Interviewer: How does a binder grip a site that mixes greasy side chains with exposed backbone groups, which need hydrogen bonds once water is displaced? That is the problem posed by UPF0102 protein CO149_00475 from Nitrospirota.

The target sequence is: MTTPSQQFGRSAEELAEEWLRKKGYRILERNLRVGRGELDLIAQHHDTLVFIEVKGRRTNQFGGAPYAIDARKKRQIIKLASSYLAQHGLSNQFCRFDVILIAGTTQGSPKLTHLEQAFEVSSSDWQW

The starting 67-residue minibinder is: MDYSGLSDKELVEELSKEVDRRVKETGKSQKEVLKEIAEEFKDNPRAFQQLVIKRMVLVLQGKIPAN

This is the structural model for those sequences.
């Protein structure tokens, strides 16, 4: 018997997945463990392999400032994505890193914001 | 710089040689040189991102050494 608390985190990812499918994305992976890390969603969209981080909040608020992903999280996502590409022989795929924000996941009308290309790989990532 | 026709490993090796050459000639750090090269890709940032990712993949596959 599933408790109510076990359903909330999956609701954000499920909402994101439905949104992406409606926009023509093909979902390849969900909550994929890569080593000791995890990638939330991986999808194909046209010629691009898209790695999507999903952020859910219980209320309709994400605070007053625009969302910004911290540098450590960016590096982690890039490393995990590179591991996925290496494992599957996909190094020639164009890549994009997105964030989906879902506010009010425990309320009746969740609000979804899709930030395409929320960050880029930079020269600092070369030394990795 | 013209990288057409090169394999992934050849591309990464040619960029690494160019970084080393510029470090020797200018006395700048590798980080500074890489930042300058990234700016030269400003009209095609997807290409620079792809080179960085290809290097990370090659390192993970054991085909080139890590730093």
């Amino acid at each position: 018997m599933t408790t109510p608390s076990q359903q909330f985190g999956r609701s954000a990812e499920e909402l994101a997945e439905e949104w992406l499918r409606k926009k023509g994305y093909r979902i390849l992976e969900r909550n994929l463990r890569v080593g000791r890390g995890e990638l939330d969603l991986i999808a194909q969209h046209h010629d691009t392999l898209v790695f999507i981080e999903v952020k859910g909040r219980r209320t309709n608020q994400f605070g007053g400032a625009p969302y910004a992903i911290d540098a450590r999280k960016k590096r982690q996502i890039i490393k995990l994505a590179s591991s996925y590409l290496a494992q599957h022989g996909l190094s020639n795929q164009f890549c994009r890193f997105d964030v989906i924000l879902i506010a009010g996941t425990t309320q009746g009308s969740p609000k979804l914001t899709h930030l395409e290309q929320a960050f880029e790989v930079s020269s600092s990532d070369w030394q990795w | 710089m013209d990288y057409s026709g090169l394999s992934d490993k050849e591309l990464v090796e040619e960029l690494s040689k160019e970084v080393d050459r510029r470090v020797k000639e200018t006395g700048k750090s590798q980080k500074e040189v890489l930042k300058e090269i990234a700016e030269e890709f400003k009209d095609n940032p997807r290409a620079f991102q792809q080179l960085v990712i290809k290097r990370m993949v090659l390192v993970l596959q054991g085909k080139i050494p890590a730093n």

Designer: It relies mainly on its third helix, which lies across target helix, strand and loop residues and reaches the target's Trp126 and Trp128. Every structure and outcome here is a computed prediction, and none is a measurement.

Interviewer: Is predicted binding diminished in the F48L/R55I design?

Designer: No, it is about the same, so the start remains the working design. Binder position 48 moves from target Ser123 to Ser122. Ile55 loses arginine's hydrogen bond to the target's Trp126 backbone but still lies against that residue, suggesting the bond is dispensable here.

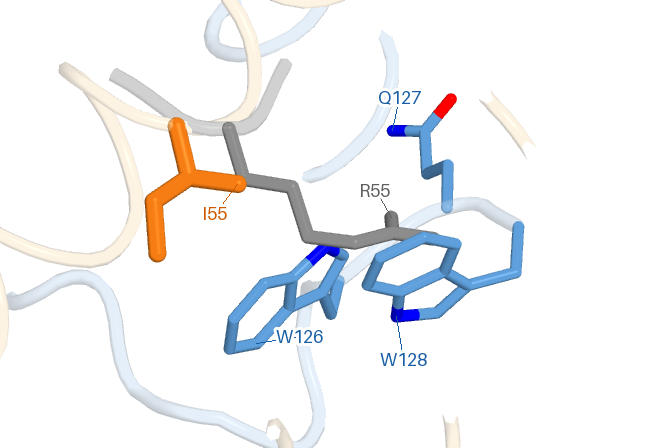
R55I beside target Trp126, Gln127 and Trp128, with the old side chain gray, the new one orange and target residues blue. Throughout, dashed lines are the polar contacts of just the one model drawn; the description keeps to bonds found in a majority of the models.

Interviewer: Quick check on V52E/R55W: gain, loss, or wash?

Designer: A predicted wash, and not kept. Binder Glu52 retains target Val121 and Trp126, while Trp55 trades the backbone bond for contact with Trp128. The binder shifts, and its Leu15 and Leu34 leave Trp126, so gains may offset losses.

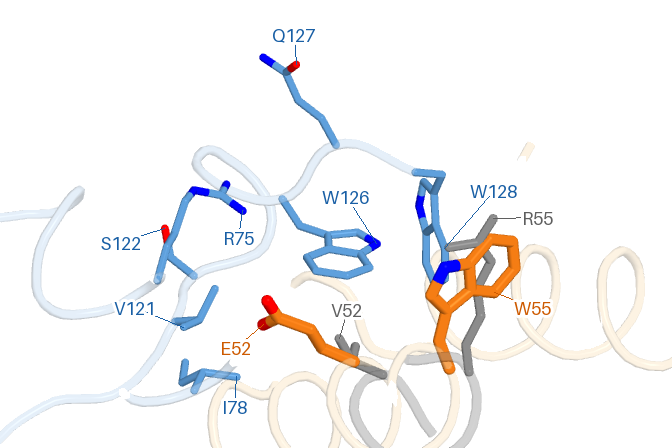
V52E/R55W with target Val121, Trp126 and Trp128.

Interviewer: Choose one label for D8L/Q49Y: beneficial, detrimental, or neutral.

Designer: Strongly detrimental in the prediction, with no reliable placement of the binder. Its Asp8 hydrogen-bonds to target Ser91, and its Gln49 to the backbone of Cys95 and Val121. Leucine's side chain cannot hydrogen-bond and tyrosine cannot copy an amide's geometry, so either could be responsible.

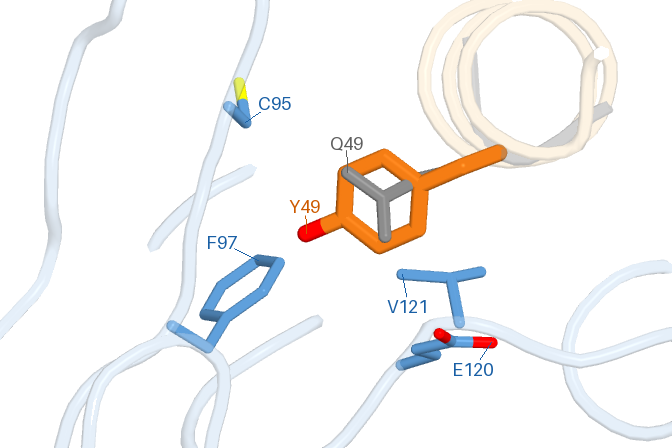
Q49Y laid onto the earlier pose, near target Cys95, Phe97 and Val121.

Interviewer: Would Q50L/I53N count as affinity-maturing?

Designer: No, predicted affinity erodes sharply, and the docking becomes uncertain. Binder Gln50 bonds to the backbone of target Ser91 and Gln93, while Ile53 nestles against Cys95, Phe97 and Val121. Reversing the polarity of both plausibly mismatches each with its surroundings.

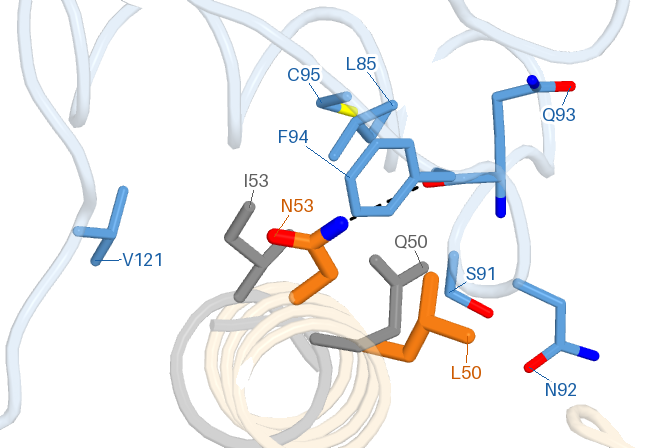
Q50L/I53N with target Ser91, Gln93, Cys95 and Val121.

Interviewer: Does K54R/Q61K diminish modelled binding?

Designer: Yes. Binder Arg54 gains a hydrogen bond to target Asn92, but Lys61 loses glutamine's bond to the Ala86 backbone while staying in contact. The new bond may not repay the old.

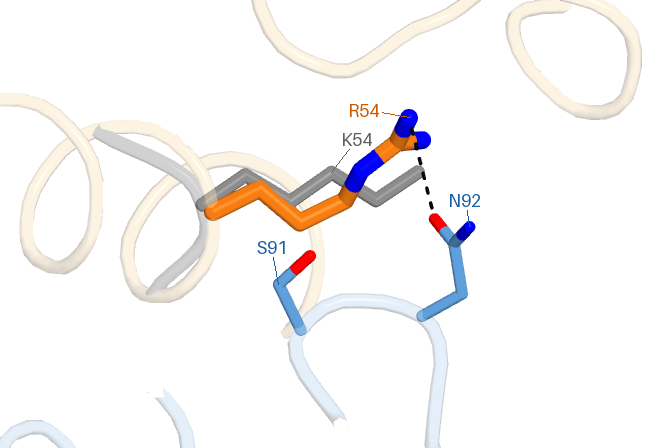
K54R beside target Ser91 and Asn92.

Interviewer: Is K35N/R46W a gain, a loss, or a wash?

Designer: A predicted loss. Binder Asn35 gains a bond to target Ser123, and Trp46 spreads over Thr48, Phe94, Arg96 and Gln117. However, arginine's salt bridge to Asp47 and hydrogen bond to Thr48 disappear, and broader contact seems a poor substitute.

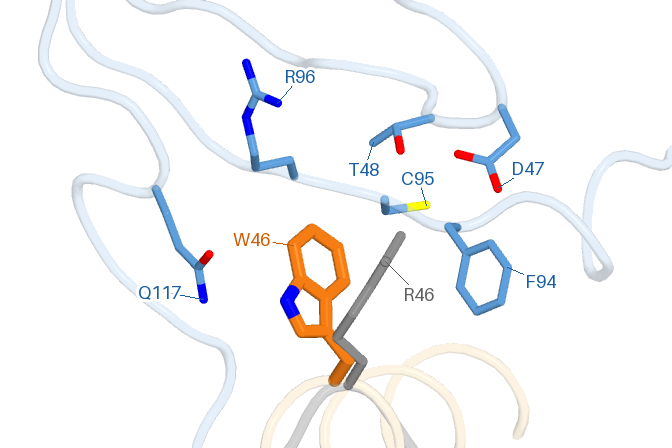
R46W with target Asp47, Thr48, Phe94 and Arg96.

Interviewer: Which label fits K31W/V57K?

Designer: Detrimental, by a large predicted margin, with no dependable binding position. Binder Lys31 only grazes target Gln127, whereas Val57 sits against Ser82, Ala86 and Ser91. Burying a charge there is the likelier cause, though the edits are not separated.

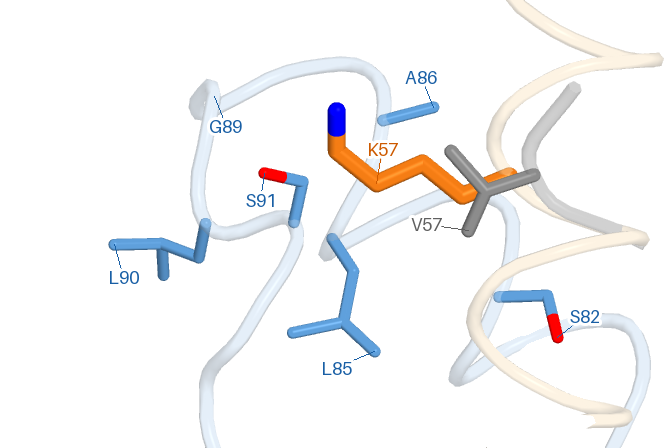
V57K with target Ser82, Leu85, Ala86 and Ser91.

Interviewer: Does Q49L/Q61N mature affinity?

Designer: No, expected affinity falls steeply, and the complex is unresolved. Both binder glutamines bond to target backbone. Leucine removes the amide serving Cys95 and Val121, and the shorter asparagine may not reach Ala86.

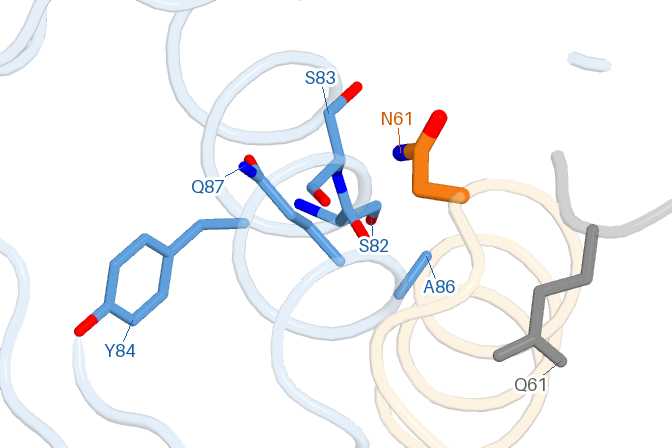
Q61N laid onto the earlier pose, near target Ser83, Ala86 and Gln87.

Interviewer: Is binding diminished with V12H/F48W?

Designer: Yes, it is predicted to weaken. Binder Val12 rests on target Trp126 and Phe48 on Ser123, but their replacements only skim the surface. Binder Gln49 also loses its bond to Val121. The larger side chains apparently fit less well.

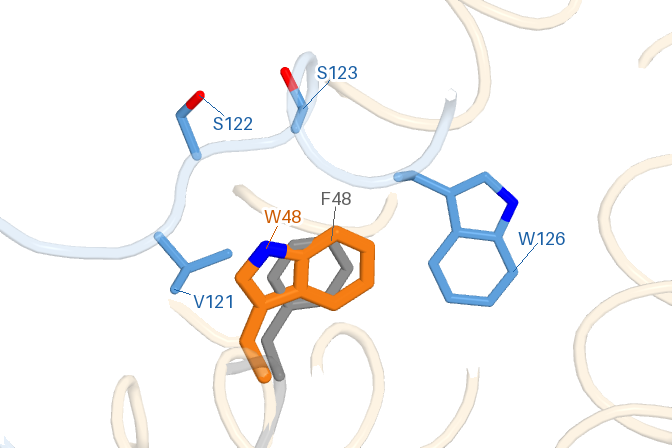
F48W with target Val121, Ser122, Ser123 and Trp126.

Interviewer: Gain, loss, or wash for K35L/N67I?

Designer: A computed loss, with the binder's placement in doubt. Its Lys35 and terminal Asn67 originally just brush target Ser123 and Gln127, respectively, so the contacts do not explain this.

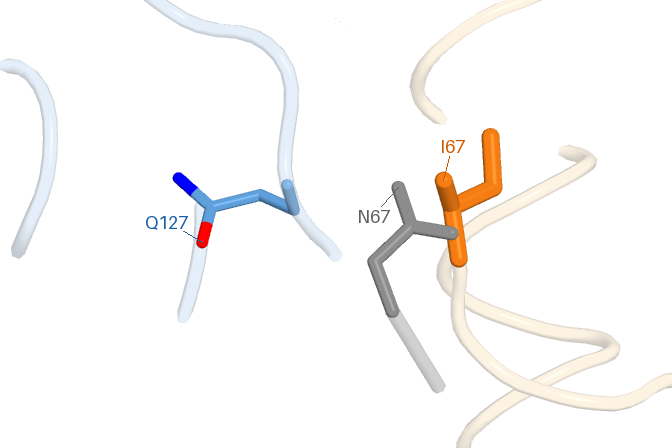
N67I beside target Gln127.

Interviewer: Is Q30A/L51K beneficial, detrimental, or neutral?

Designer: Detrimental, as modelled. Binder Ala30 meets target Trp128, but Met56 loses it, and Arg55 moves its backbone bond from Trp126 to Gln127. Binder position 51 stays marginal. Rearrangement around the target's tail may be the cost.

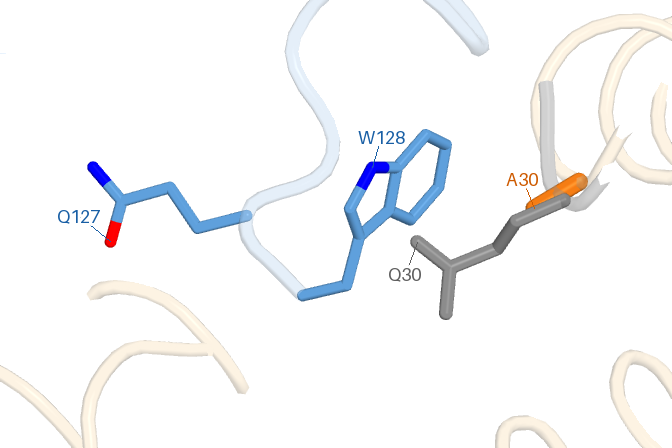
Q30A beside target Gln127 and Trp128.

Interviewer: Would M56F/V59I be affinity-maturing?

Designer: Yes, predicted affinity rises greatly, and this becomes the working design. Binder Phe56 keeps methionine's contacts with target Ile78, Ser82 and Trp128 and adds Trp126 and Gln127. Ile59 reaches Trp128, where valine has no steady partner. Together, the rigid ring and longer aliphatic chain probably fill the space by the tryptophans better.

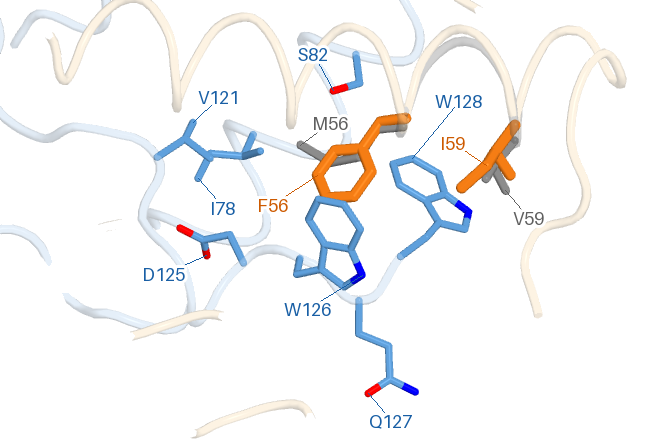
M56F/V59I with target Ile78, Ser82, Trp126 and Trp128.

Interviewer: Does K54L/L60H diminish binding from there?

Designer: Yes, in the prediction. Binder His60 keeps target Ser82, Ser83 and Ala86 but loses leucine's contact with Trp128, and Leu54 finds no stable partner. The binder shifts, breaking its Arg46 salt bridge. A polar ring may suit position 60 less than leucine.

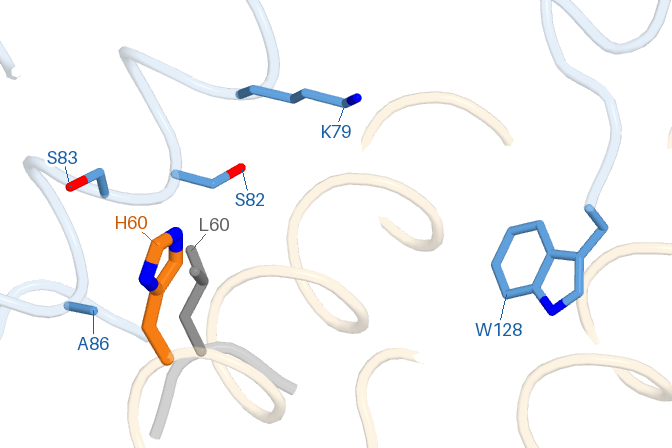
L60H with target Ser82, Ser83, Ala86 and Trp128.

Interviewer: Quick check on L15Q/F56M: gain, loss, or wash?

Designer: A predicted loss. Binder Gln15 still touches target Trp126, but Met56 gives up Trp126 and Gln127, and Ile59 loses Trp128. That supports a role for the phenylalanine, though the polar edit at 15 may contribute.

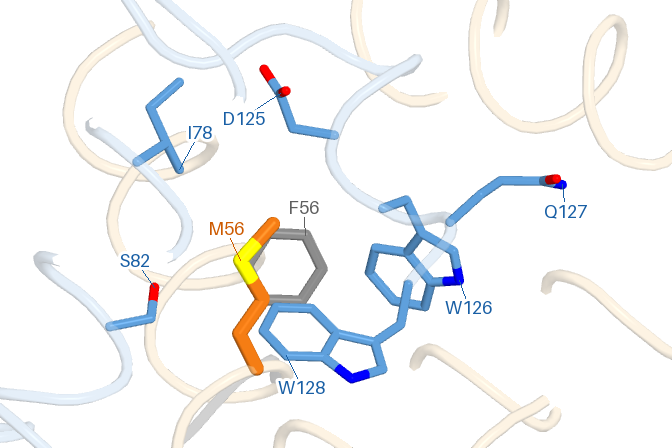
F56M with target Ile78, Asp125, Trp126 and Trp128.

Interviewer: Choose a label for D8P/S16R.

Designer: Beneficial in the prediction, so both edits join the working design. In the binder's first helix, Asp8 by now only skirts target Ser91 and Asn92, whereas Pro8 lies against Asn92, Gln93 and Phe94. Binder Lys9 and Leu11 also engage that loop, although Gln49 loses its Val121 bond. Arg16 has no lasting contact, which points to proline's compact nonpolar ring without proving it.

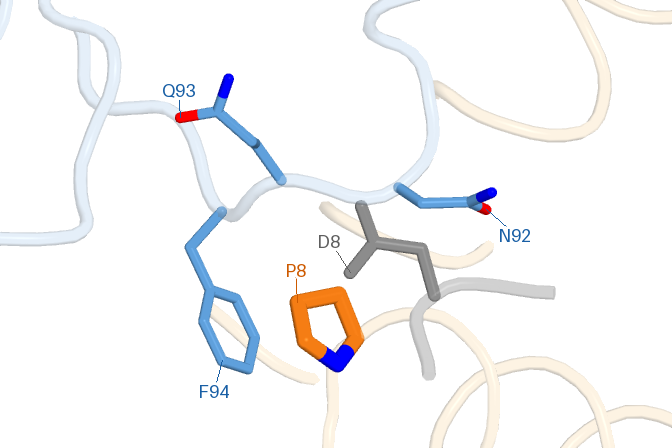
D8P with target Asn92, Gln93 and Phe94, the old binder laid onto the new pose.

Interviewer: Is K9E/F56E an affinity-maturing change?

Designer: No, it severely erodes predicted affinity. Binder Glu9 loses target Asn92, Pro8 and Leu11 leave Phe94, and Glu56 hardly engages the target. A carboxylate is costly to bury and probably cannot replace a ring between isoleucine and tryptophans.

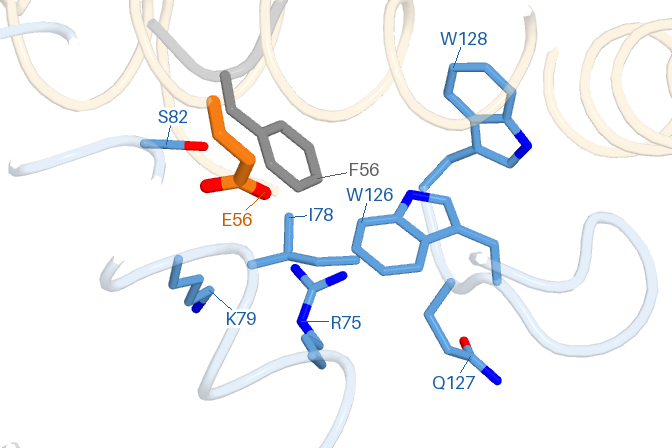
F56E with target Ile78, Lys79, Ser82, Trp126 and Trp128.

Interviewer: Is modelled binding diminished by R46P/L51I?

Designer: Yes, greatly, and no trustworthy arrangement emerges. In the working design, binder Arg46 bonds to target Thr48 and leans on Phe94, while Leu51 touches Trp126. Proline cannot make that bond and may distort the third helix, though the branched Ile51 could also matter.

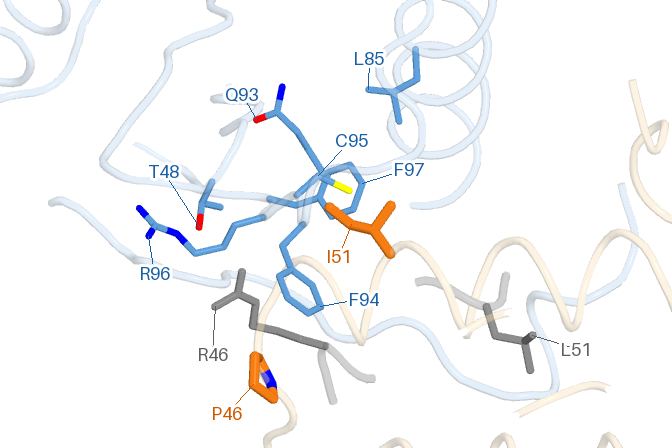
R46P/L51I laid onto the earlier pose, near target Thr48, Phe94 and Arg96.

Interviewer: And Q50M/R55M: gain, loss, or wash?

Designer: A large predicted loss. Binder Met50 still touches target Phe94, and Met55 both tryptophans, but the backbone bonds to Ser91, Gln93 and Trp126 vanish. Since earlier designs tolerate replacing Arg55, losing Gln50 is the likelier cause.

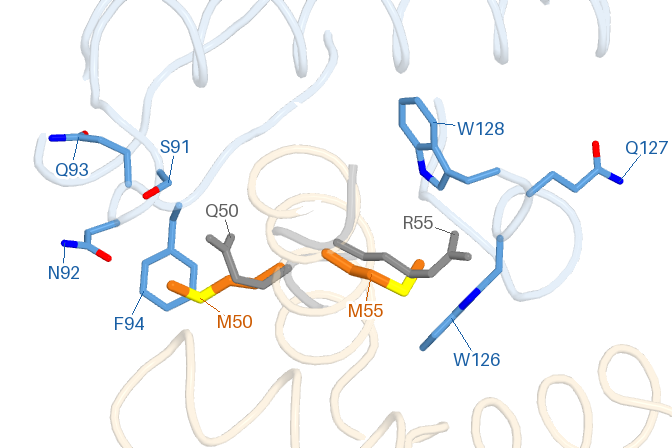
Q50M/R55M with target Ser91, Gln93, Phe94 and Trp126.

Interviewer: Is K35L/K42Y beneficial, detrimental, or neutral?

Designer: Heavily detrimental as computed, with the docking uncertain. Binder Lys35 and Lys42 scarcely reach target Ser123 and Glu120, so direct contacts offer little explanation. Both designs containing K35L fare worse, but neither isolates it.

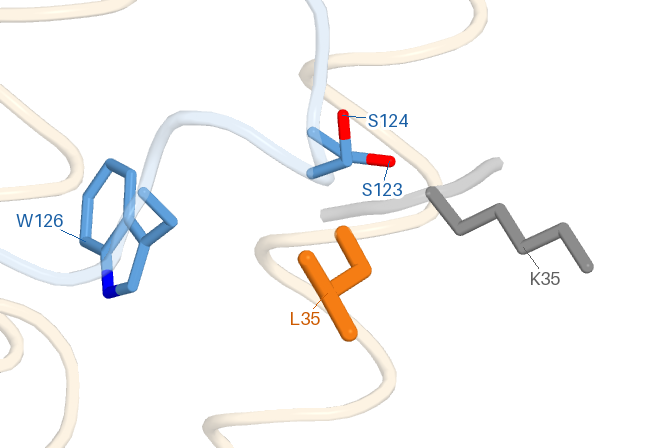
K35L laid onto the earlier pose, near target Ser123, Ser124 and Trp126.

Interviewer: Which design comes out best overall?

Designer: The one carrying D8P/S16R/M56F/V59I, which has a confidently modelled interface and is predicted to bind far better than the start.

Its sequence is: MDYSGLSPKELVEELRKEVDRRVKETGKSQKEVLKEIAEEFKDNPRAFQQLVIKRFVLILQGKIPAN

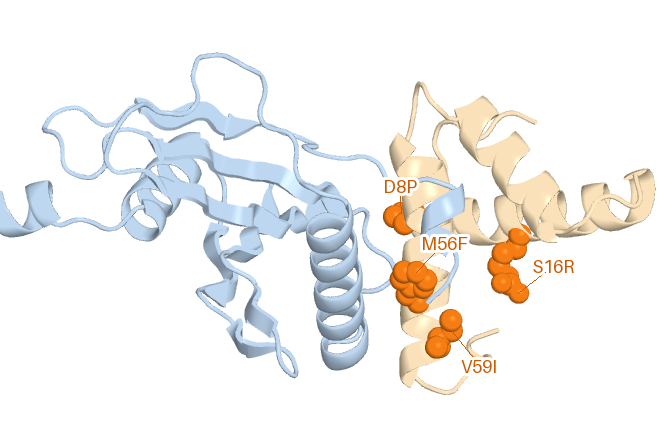
The whole final complex, with the target pale blue, the binder pale orange and side chains that differ from the start as orange spheres.

Interviewer: What does this target want from a binder?

Designer: The predictions favor a third helix with a nonpolar patch: aromatic Phe56 between target Ile78 and the tryptophans, aliphatic Ile59 and Leu60 against Trp128, and small Val57 by Ala86. They also favor polar anchors, with binder Gln49 and Gln50 bonding to target backbone at Cys95, Ser91 and Gln93, and Arg46 to Thr48. In the first helix, compact Pro8 appears to suit the target loop around Phe94.

Binder positions 52 and 55 look more tolerant. The predictions argue against charge at 56 or 57, polar residues at 53 or 60, and trading the anchors for hydrophobic side chains. Even peripheral lysines may not be safe to replace. Because the edits come in pairs, each single-position preference remains an inference.